# Reshaping an antibody against a RelE/ParE family toxin

A tyrosine stands out on the helical face of this target, a bacterial type II toxin-antitoxin system toxin of the RelE/ParE family. Around it lie charged side chains and small hydrophobic patches. The binder is an antibody Fv with a heavy chain (HC) and a light chain (LC), each numbered sequentially rather than by an antibody scheme. Every structure and binding outcome here comes from computation, not experiment.

Target: MTIALSPQARQDLRQLYQQIAQDDPEAADRVLARTVEVIGMLASGGVEGREVHLADGRQVRTWPVPPYRIYYRKTAEVFQVVRVYHQARRSIER

Starting design: VH: EVQLVESGGGLVQPGGSLRLSCAASGFPYSALIAHWVRQSPGKGLEWVARIATPIDYSRYADSVKGRFTISADTSKNTAYLQMNSLRAEDTAIYYCSRRLSIFIPSPTYWGQGTLVTVSS VL: DIQMTQSPILLSASVGDRVTITCRASQDISQALAWYQQRTNGSPRLLIYSADILHSGVPSRFSGSRSGTDFTLTISSLQPEDEADYYCQQQKSANSTFGAGTKVEIK

In silico complex, binder last:
């Protein structure tokens, strides 16, 4: 199983990290570590996020990592994070 | 067992360049933050740079900003320090260290160090 | 930058003695302080994190405490293998800084 961040998901997470790190670098590190832990849990196959459609029509699964959510796709070979989106902002789901 | 091995140190003239490597083995998934810390002969420890490897986000000590670049190759589980425009005051043992746990905010693994000597 | 003033620079004590080392931070860092041990020709080893939490595998004779911006590492009964340099590090800011170090020698 290959775990990957899409280019957009990497940029999403980088922006979230930078925003937190301005005021609290340790909190930014914890959020990053928690995100990687959740990705590992979902990739292992023990649990699955709910299915949703993004506003652009893509069908993905989602899982919360407060204050944001990850949006991902999973195949037999690849676990790909598609987006990381802050819950307090305008939804990217239909 | 996690091990960190630094390499790439050596003798270089002022103004020269070196690239240090930090290879990790026995790697747990939580090893997300790589640090370079240096120790000058007769002086204490000085943090140099860090990278949050999944997002390629780096920060530098003021003393090295613009001259040093930290990077990582997650597929090889290796962090790098590119050192350019080297000065005599950069002479030190360079340690790589890593934070592995969400519950321990400090790096728990350190390499053996690699010596960089900047001298004419 | 947050400056860490570590004292003493040199400490000479006998086996069995209670040893204390202090670091003062130039501003509030909450509990974001770690203590490291470095034996001759060795790499730093984490002893204490979050000011007062003993890292796994570190002997219980080591302890840490905080009073405001003053932090203390205590060795309750000095052992021969404790002869080393000791460093504090603040971890509040991303530009982490270390104290200048304390050399502990056995008489």
């Amino acid at each position: 199983m290959t775990i990957a961040l899409s280019p957009q998901a990497r940029q999403d997470l980088r922006q979230l990290y930078q925003q937190i790190a301005q005021d609290d670098p340790e909190a930014a590190d914890r959020v990053l570590a928690r995100t990687v832990e959740v990705i590992g849990m979902l990739a292992s196959g023990g649990v699955e996020g709910r299915e949703v459609h993004l506003a652009d029509g893509r069908q993905v699964r989602t899982w919360p990592v407060p204050p944001y959510r990850i949006y991902y796709r999973k195949t037999a070979e690849v676990f790909q994070v598609v987006r990381v989106y802050h819950q307090a902002r305008r939804s990217i789901e239909r | 067992e996690v091990q960190l091995v630094e390499s790439g140190g050596g003798l270089v003239q002022p103004g020269g360049s070196l690239r240090l490597s930090c290879a990790a083995s026995g790697f747990p998934y939580s090893a997300l933050i790589a640090h370079w810390v240096r120790q000058s002969p007769g002086k204490g420890l000085e943090w140099v740079a860090r990278i949050a490897t999944p997002i390629d986000y780096s920060r530098y000590a003021d003393s090295v900003k613009g001259r040093f670049t930290i990077s990582a190759d997650t597929s090889k589980n290796t962090a790098y320090l590119q050192m350019n425009s080297l000065r005599a005051e950069d002479t030190a043992i360079y340690y790589c260290s890593r934070r592995l746990s969400i519950f321990i905010p400090s790096p728990t693994y350190w390499g053996q160090g690699t010596l960089v000597t900047v001298s004419s | 930058d947050i400056q860490m003033t570590q004292s003493p620079i040199l400490l000479s004590a006998s086996v069995g003695d209670r040893v204390t080392i202090t670091c003062r931070a130039s501003q509030d860092i909450s509990q974001a302080l770690a203590w490291y041990q470095q034996r001759t020709n060795g790499s730093p080893r984490l002893l204490i994190y979050s000011a007062d939490i003993l890292h796994s595998g570190v002997p219980s004779r080591f302890s840490g405490s905080r009073s405001g911006t003053d932090f203390t590492l205590t060795i309750s009964s000095l052992q021969p293998e404790d002869e080393a340099d000791y460093y504090c590090q603040q971890q509040k800011s991303a530009n982490s800084t270390f104290g200048a170090g304390t050399k502990v020698e056995i008489k």

At the outset, HC CDR-H2 gathers around that tyrosine, target Tyr17, while CDR-H3 reaches target Glu26, Asp29, Ala33 and Arg34. This design is the first running best.

## Step 1: HC I104E

Is the I104E variant predicted to bind less or more avidly than the running best? Less avidly. HC Ile104, in CDR-H3, has no stable contact with the target, yet glutamate leaves the complex without a reliable pose. No lost contact explains this, though the charge may disturb the loop. Isoleucine stays.

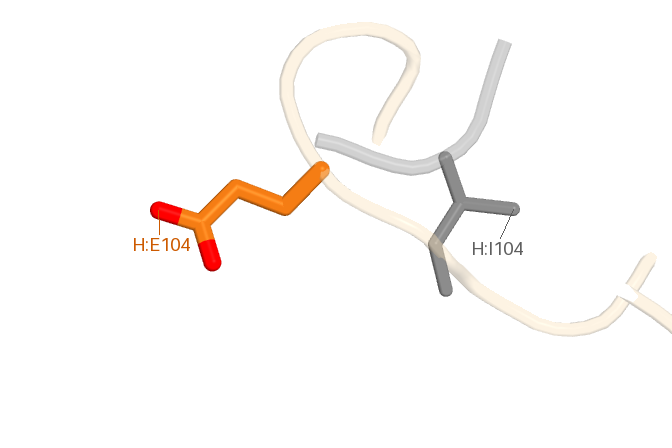
HC I104E, with the old side chain gray and the new one orange; target residues, blue in other close-ups, are too distant to appear. The close-ups each come from a single predicted structure, whose polar contacts are dashed; a bond that most other predictions lack is treated as absent in the text.

## Step 2: HC S101Y

Does S101Y weaken predicted binding? No, binding looks about the same. Neither serine nor tyrosine at this CDR-H3 position engages the target consistently, although HC Ala52 loses its packing against target Tyr17. The running best stands.

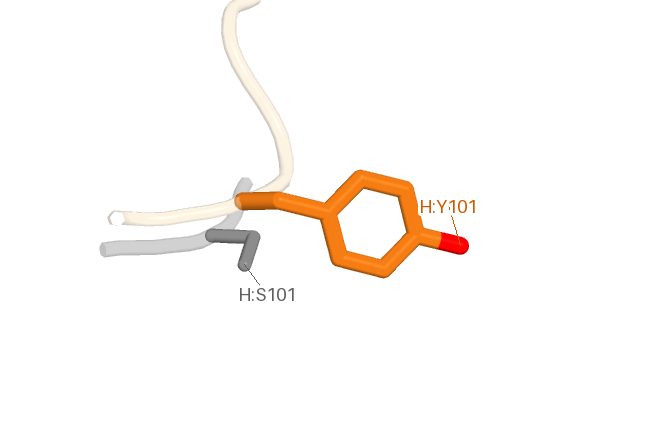
HC S101Y, with no target residue near enough to draw.

## Step 3: HC I102S

Should the I102S variant bind worse than the running best? No, it is predicted to bind better. HC Ile102 rests against target Ala33 and Arg34. Serine keeps that packing and adds side-chain and backbone hydrogen bonding with target Glu37, which suggests that a small polar residue suits this charged edge. Elsewhere, HC Tyr29 meets target Ile3, and HC Arg99 trades its salt bridge with target Asp29 for packing. Ser102 is carried forward.

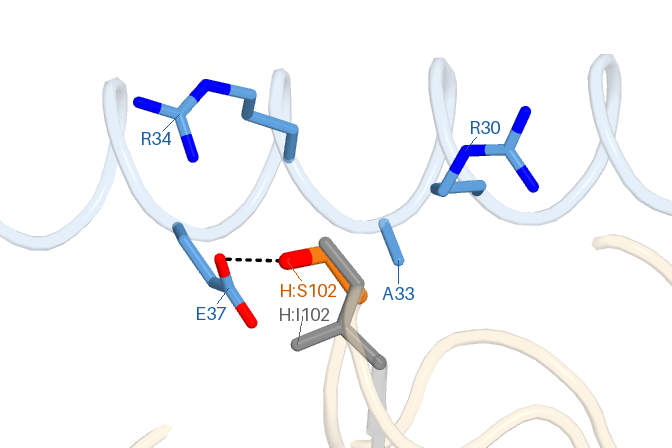
HC I102S beside target Arg30, Ala33, Arg34 and Glu37.

## Step 4: HC P105D

Does P105D make the modelled association less stable? Yes, much less stable. HC Pro105 lies against target Glu26, whereas aspartate holds no lasting contact, and HC Arg99 and Ser102 lose packing too. Repulsion between the acids and the loss of proline's rigidity are both plausible causes. Proline stays.

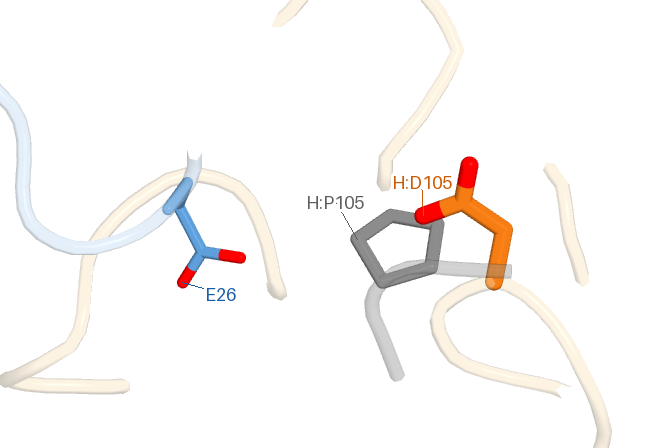
HC P105D near target Glu26.

## Step 5: HC F103G

Is predicted binding increased, decreased or unchanged by F103G? Increased. Neither residue makes steady contact, so the benefit is probably indirect, with glycine letting CDR-H3 settle differently. HC Arg99 regains its salt bridge with target Asp29, and HC Ser101 now meets target Val36, although HC Tyr29 and Ser102 give up their packing. Gly103 joins the running best.

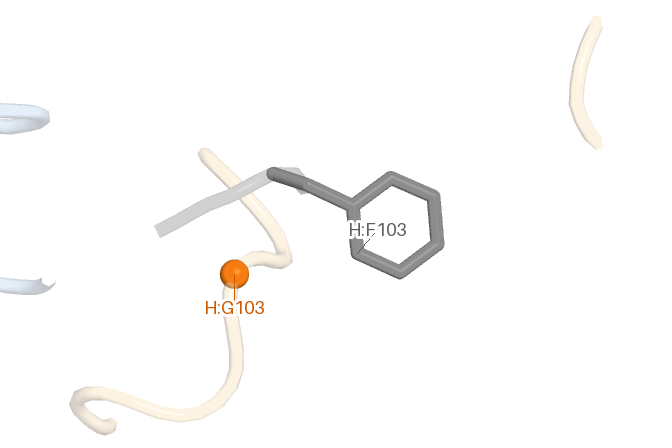
HC F103G, with no target residue within drawing range.

## Step 6: HC S101Y

Does S101Y compromise binding relative to the present running best? Yes, the prediction says it does. HC Ser101 now sits against target Val36, and tyrosine exchanges that contact for a mere brush with target Ala33 and Glu37. A ring tolerated when this position was free seems harder to accommodate once it meets the helix. Serine stays.

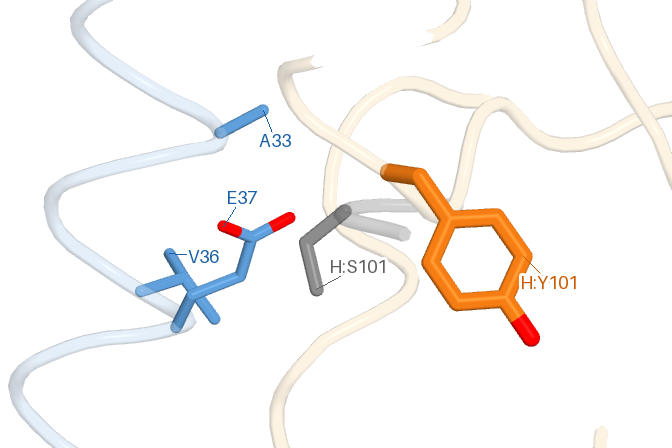
HC S101Y beside target Ala33, Val36 and Glu37.

## Step 7: HC I55S

Would you expect the I55S variant to bind less or more avidly? Less avidly, by the prediction. HC Ile55, in CDR-H2, nestles among target Leu13, Arg14, Tyr17 and Leu32, with a backbone hydrogen bond to Arg14. Serine keeps the other neighbours but loses Arg14, and probably fills this largely hydrophobic patch poorly. New CDR-H1 contacts come with losses at HC Leu32 and Ser101. Isoleucine stays.

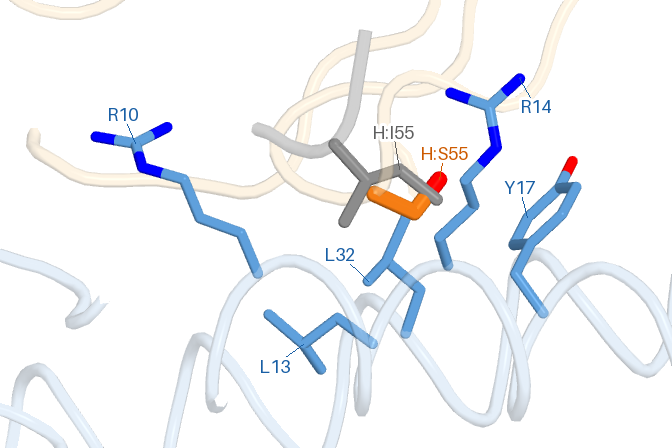
HC I55S among target Arg10, Leu13, Arg14, Tyr17 and Leu32.

## Step 8: HC R99Y and LC A32S

Do R99Y and A32S together weaken predicted binding? Yes, greatly. HC Arg99 forms a salt bridge with target Asp29, while tyrosine can only lean against it. LC Ser32, in CDR-L1, gains a hydrogen bond to target Glu26 that alanine lacked, but the pose shifts and HC Leu32 and Ser101 lose packing. The missing charge is a likely cause, though the replacements cannot be judged separately. Neither is kept.

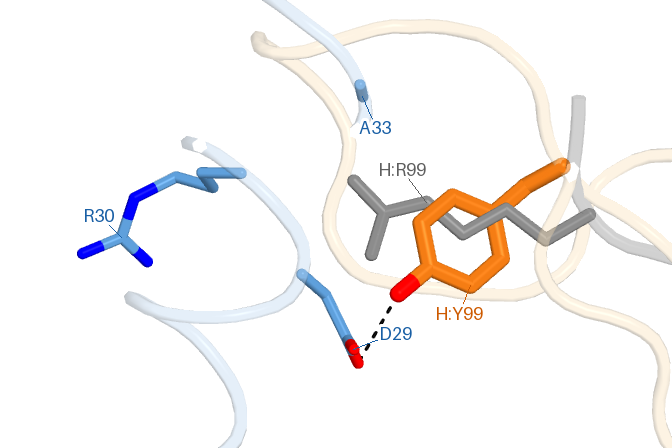
HC R99Y beside target Asp29, Arg30 and Ala33.

## Step 9: HC Y29T and HC Y57F

Should a variant carrying Y29T and Y57F bind worse? No, it is expected to bind better. In CDR-H1, HC Tyr29 has no steady contact, and threonine only grazes target Glu37. In CDR-H2, HC Phe57 keeps the tyrosine's packing on target Tyr17 and Gln18 but loses Arg14. Meanwhile HC Ser101 gains packing and a hydrogen bond with target Glu37, which may account for the improvement. This step cannot divide the credit, and both replacements are carried forward.

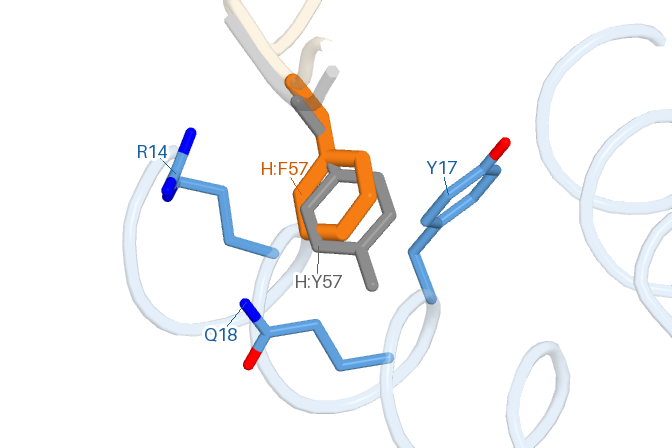
HC Y57F beside target Arg14, Tyr17 and Gln18.

## Step 10: HC S101Y

On this background, does S101Y make the modelled association less stable? Yes, by a wide margin. HC Ser101 now fits against target Ala33, Val36 and Glu37 and hydrogen-bonds to the glutamate. Tyrosine retains only Ala33, while HC Leu32 and Pro54 both lose target Leu32. The more closely serine fits, the more the ring appears to cost. Serine stays.

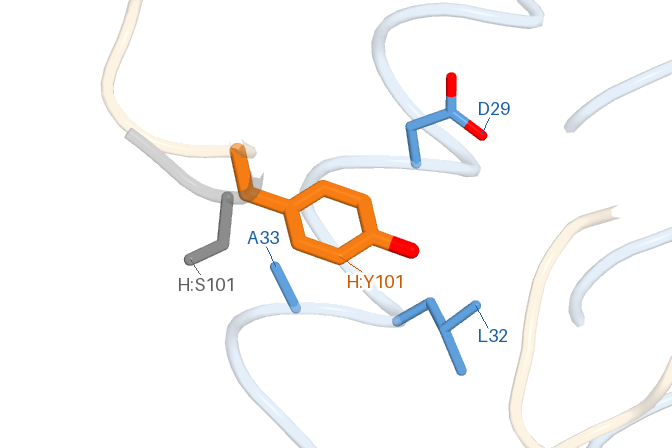
HC S101Y near target Asp29, Leu32 and Ala33, with the old binder laid onto the new pose.

## Step 11: HC S101Y and LC A94L

Is predicted binding increased, decreased or unchanged when S101Y comes with A94L? Decreased. In CDR-L3, LC Ala94 scarcely reaches target Pro25, whereas leucine packs against both Pro25 and Ala21. HC Tyr101 meets target Leu32 and Ala33 but forfeits Val36 and Glu37, and HC Leu32 and Pro54 again lose contacts. The drop is smaller than with tyrosine alone, so leucine may compensate in part. Neither replacement is kept.

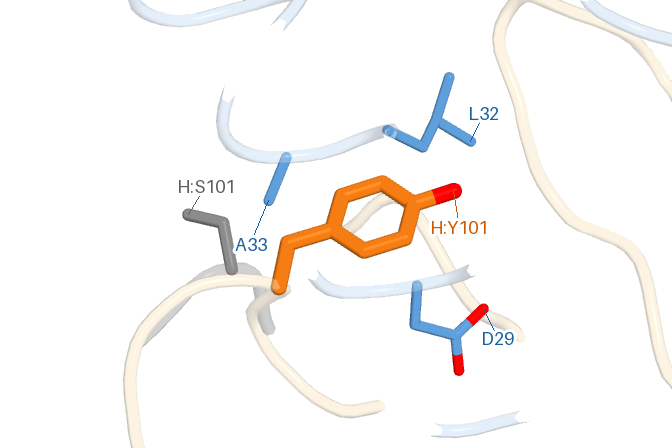
HC S101Y near target Asp29, Leu32 and Ala33, the old binder superposed on the new pose.

## Step 12: HC S101T

Does S101T compromise predicted binding? Yes, severely. Threonine keeps a hydroxyl, yet touches only target Ala33, losing Val36 and the hydrogen bond to Glu37. Its extra methyl group may prevent the close approach that serine manages, so even a conservative replacement can be costly. Serine stays.

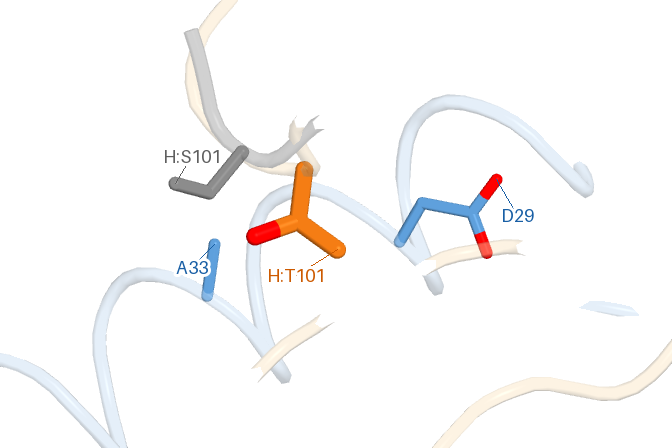
HC S101T near target Asp29 and Ala33, with the old binder overlaid on the new pose.

## Step 13: HC I55W and HC R99N

Is the variant with I55W and R99N predicted to bind less or more avidly? Far less avidly, and no dependable pose emerges. Tryptophan may overfill the patch that HC Ile55 occupies between target Leu13 and Leu32. Neutral asparagine cannot reproduce the salt bridges from HC Arg99 to target Glu26 and Asp29. Either change could be responsible, and both are dropped.

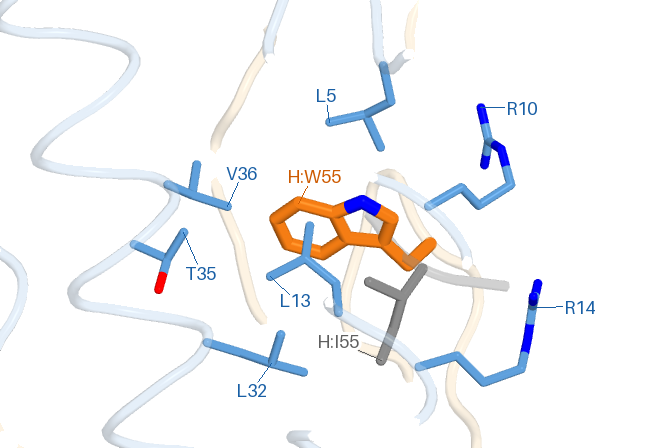
HC I55W among target Leu5, Arg10, Leu13, Arg14, Leu32, Thr35 and Val36.

## Step 14: HC T29Y

Does T29Y weaken predicted binding? Yes, it does. The restored tyrosine packs against target Ile3 and Val36, where threonine merely skimmed Glu37. Other packing is reshuffled, however, and HC Arg99 loses its salt bridge with target Asp29. The ring may gain its contacts at the expense of the overall fit. With HC Phe57 held constant, this reversal supports a contribution from Thr29, which stays.

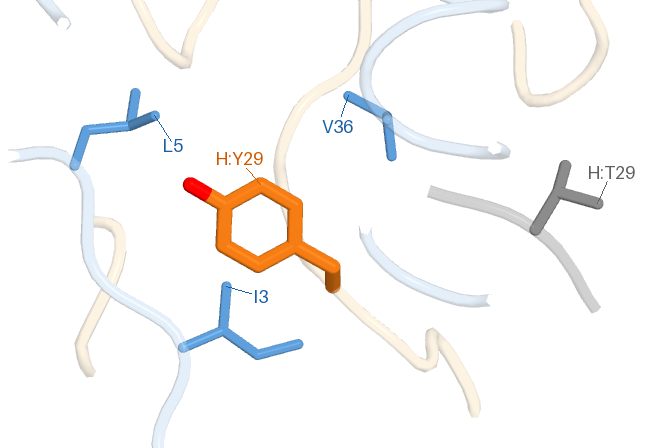
HC T29Y near target Ile3, Leu5 and Val36, with the old binder laid onto the new pose.

## Step 15: HC R50M

Should the R50M variant bind worse than the running best? Yes, it is predicted to bind far worse. HC Arg50, in CDR-H2, hydrogen-bonds to target Tyr17 and forms a salt bridge with target Asp29. Methionine offers length without charge or a hydrogen-bond donor, which probably explains why no convincing pose is found. Arginine stays.

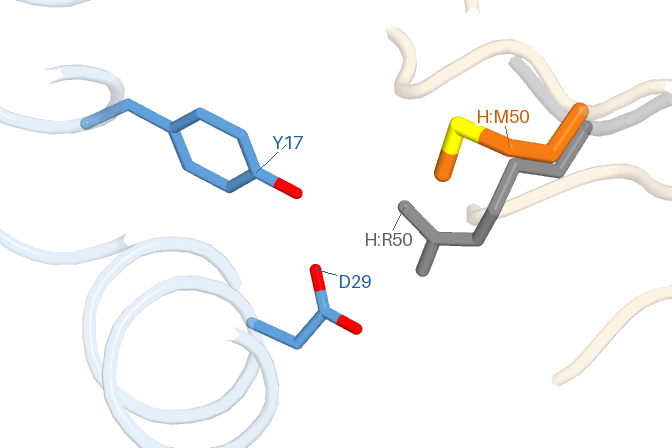
HC R50M near target Tyr17 and Asp29, with the variant laid onto the earlier design's pose.

## Step 16: HC P54Q

Does P54Q make the modelled association less stable? No, stability is about the same. HC Pro54 packs against target Leu32 and Val36, while glutamine instead makes a backbone hydrogen bond with target Arg10. The exchange seems roughly even, and the running best keeps proline.

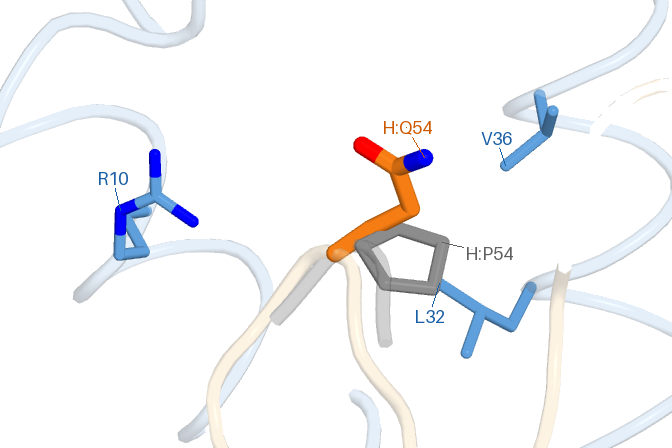
HC P54Q beside target Arg10, Leu32 and Val36.

## The resulting design

The best design overall emerges from step 9 and carries HC Y29T, Y57F, I102S and F103G. It is predicted to bind far better than the start, with a confidently modelled interface.

Final design: VH: EVQLVESGGGLVQPGGSLRLSCAASGFPTSALIAHWVRQSPGKGLEWVARIATPIDFSRYADSVKGRFTISADTSKNTAYLQMNSLRAEDTAIYYCSRRLSSGIPSPTYWGQGTLVTVSS VL: DIQMTQSPILLSASVGDRVTITCRASQDISQALAWYQQRTNGSPRLLIYSADILHSGVPSRFSGSRSGTDFTLTISSLQPEDEADYYCQQQKSANSTFGAGTKVEIK

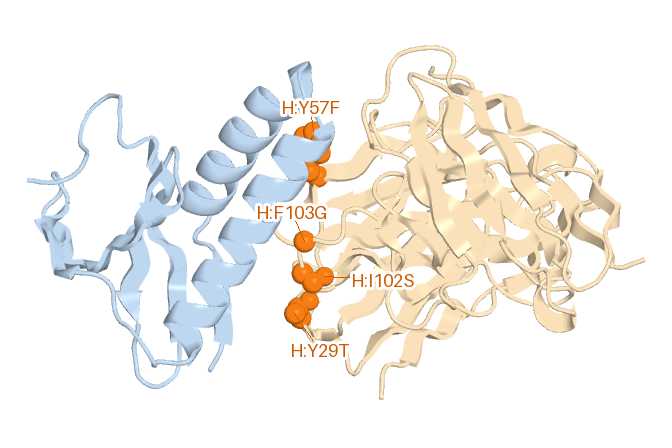
The final complex, with the target pale blue, the binder pale orange and side chains that differ from the start as orange spheres.

## What this target wants

The predictions favor positive charge facing the target's acids: HC Arg50 linking target Tyr17 and Asp29, and HC Arg99 pairing with target Glu26 and Asp29. The evidence is cleaner for Arg50, since Arg99 is only ever replaced alongside another residue.

They also favor a medium-sized hydrophobic side chain at HC 55, with isoleucine lying among target Leu13, Arg14, Tyr17 and Leu32. Around it, HC Phe57 covers target Tyr17 and Gln18, HC Asp56 makes a backbone hydrogen bond with target Arg14, and HC Leu32 meets target Leu32 and Ala33. HC 54 accepts proline or glutamine.

Toward target Ala33, Val36 and Glu37, small residues fare best. HC Ser101 supplies close packing and a hydrogen bond, while HC Thr29, Ser102 and Gly103 may help by leaving it room. The predictions argue against enlarging HC 101 once it meets the helix, placing acids at HC 104 or 105, and trading a salt bridge for extra packing.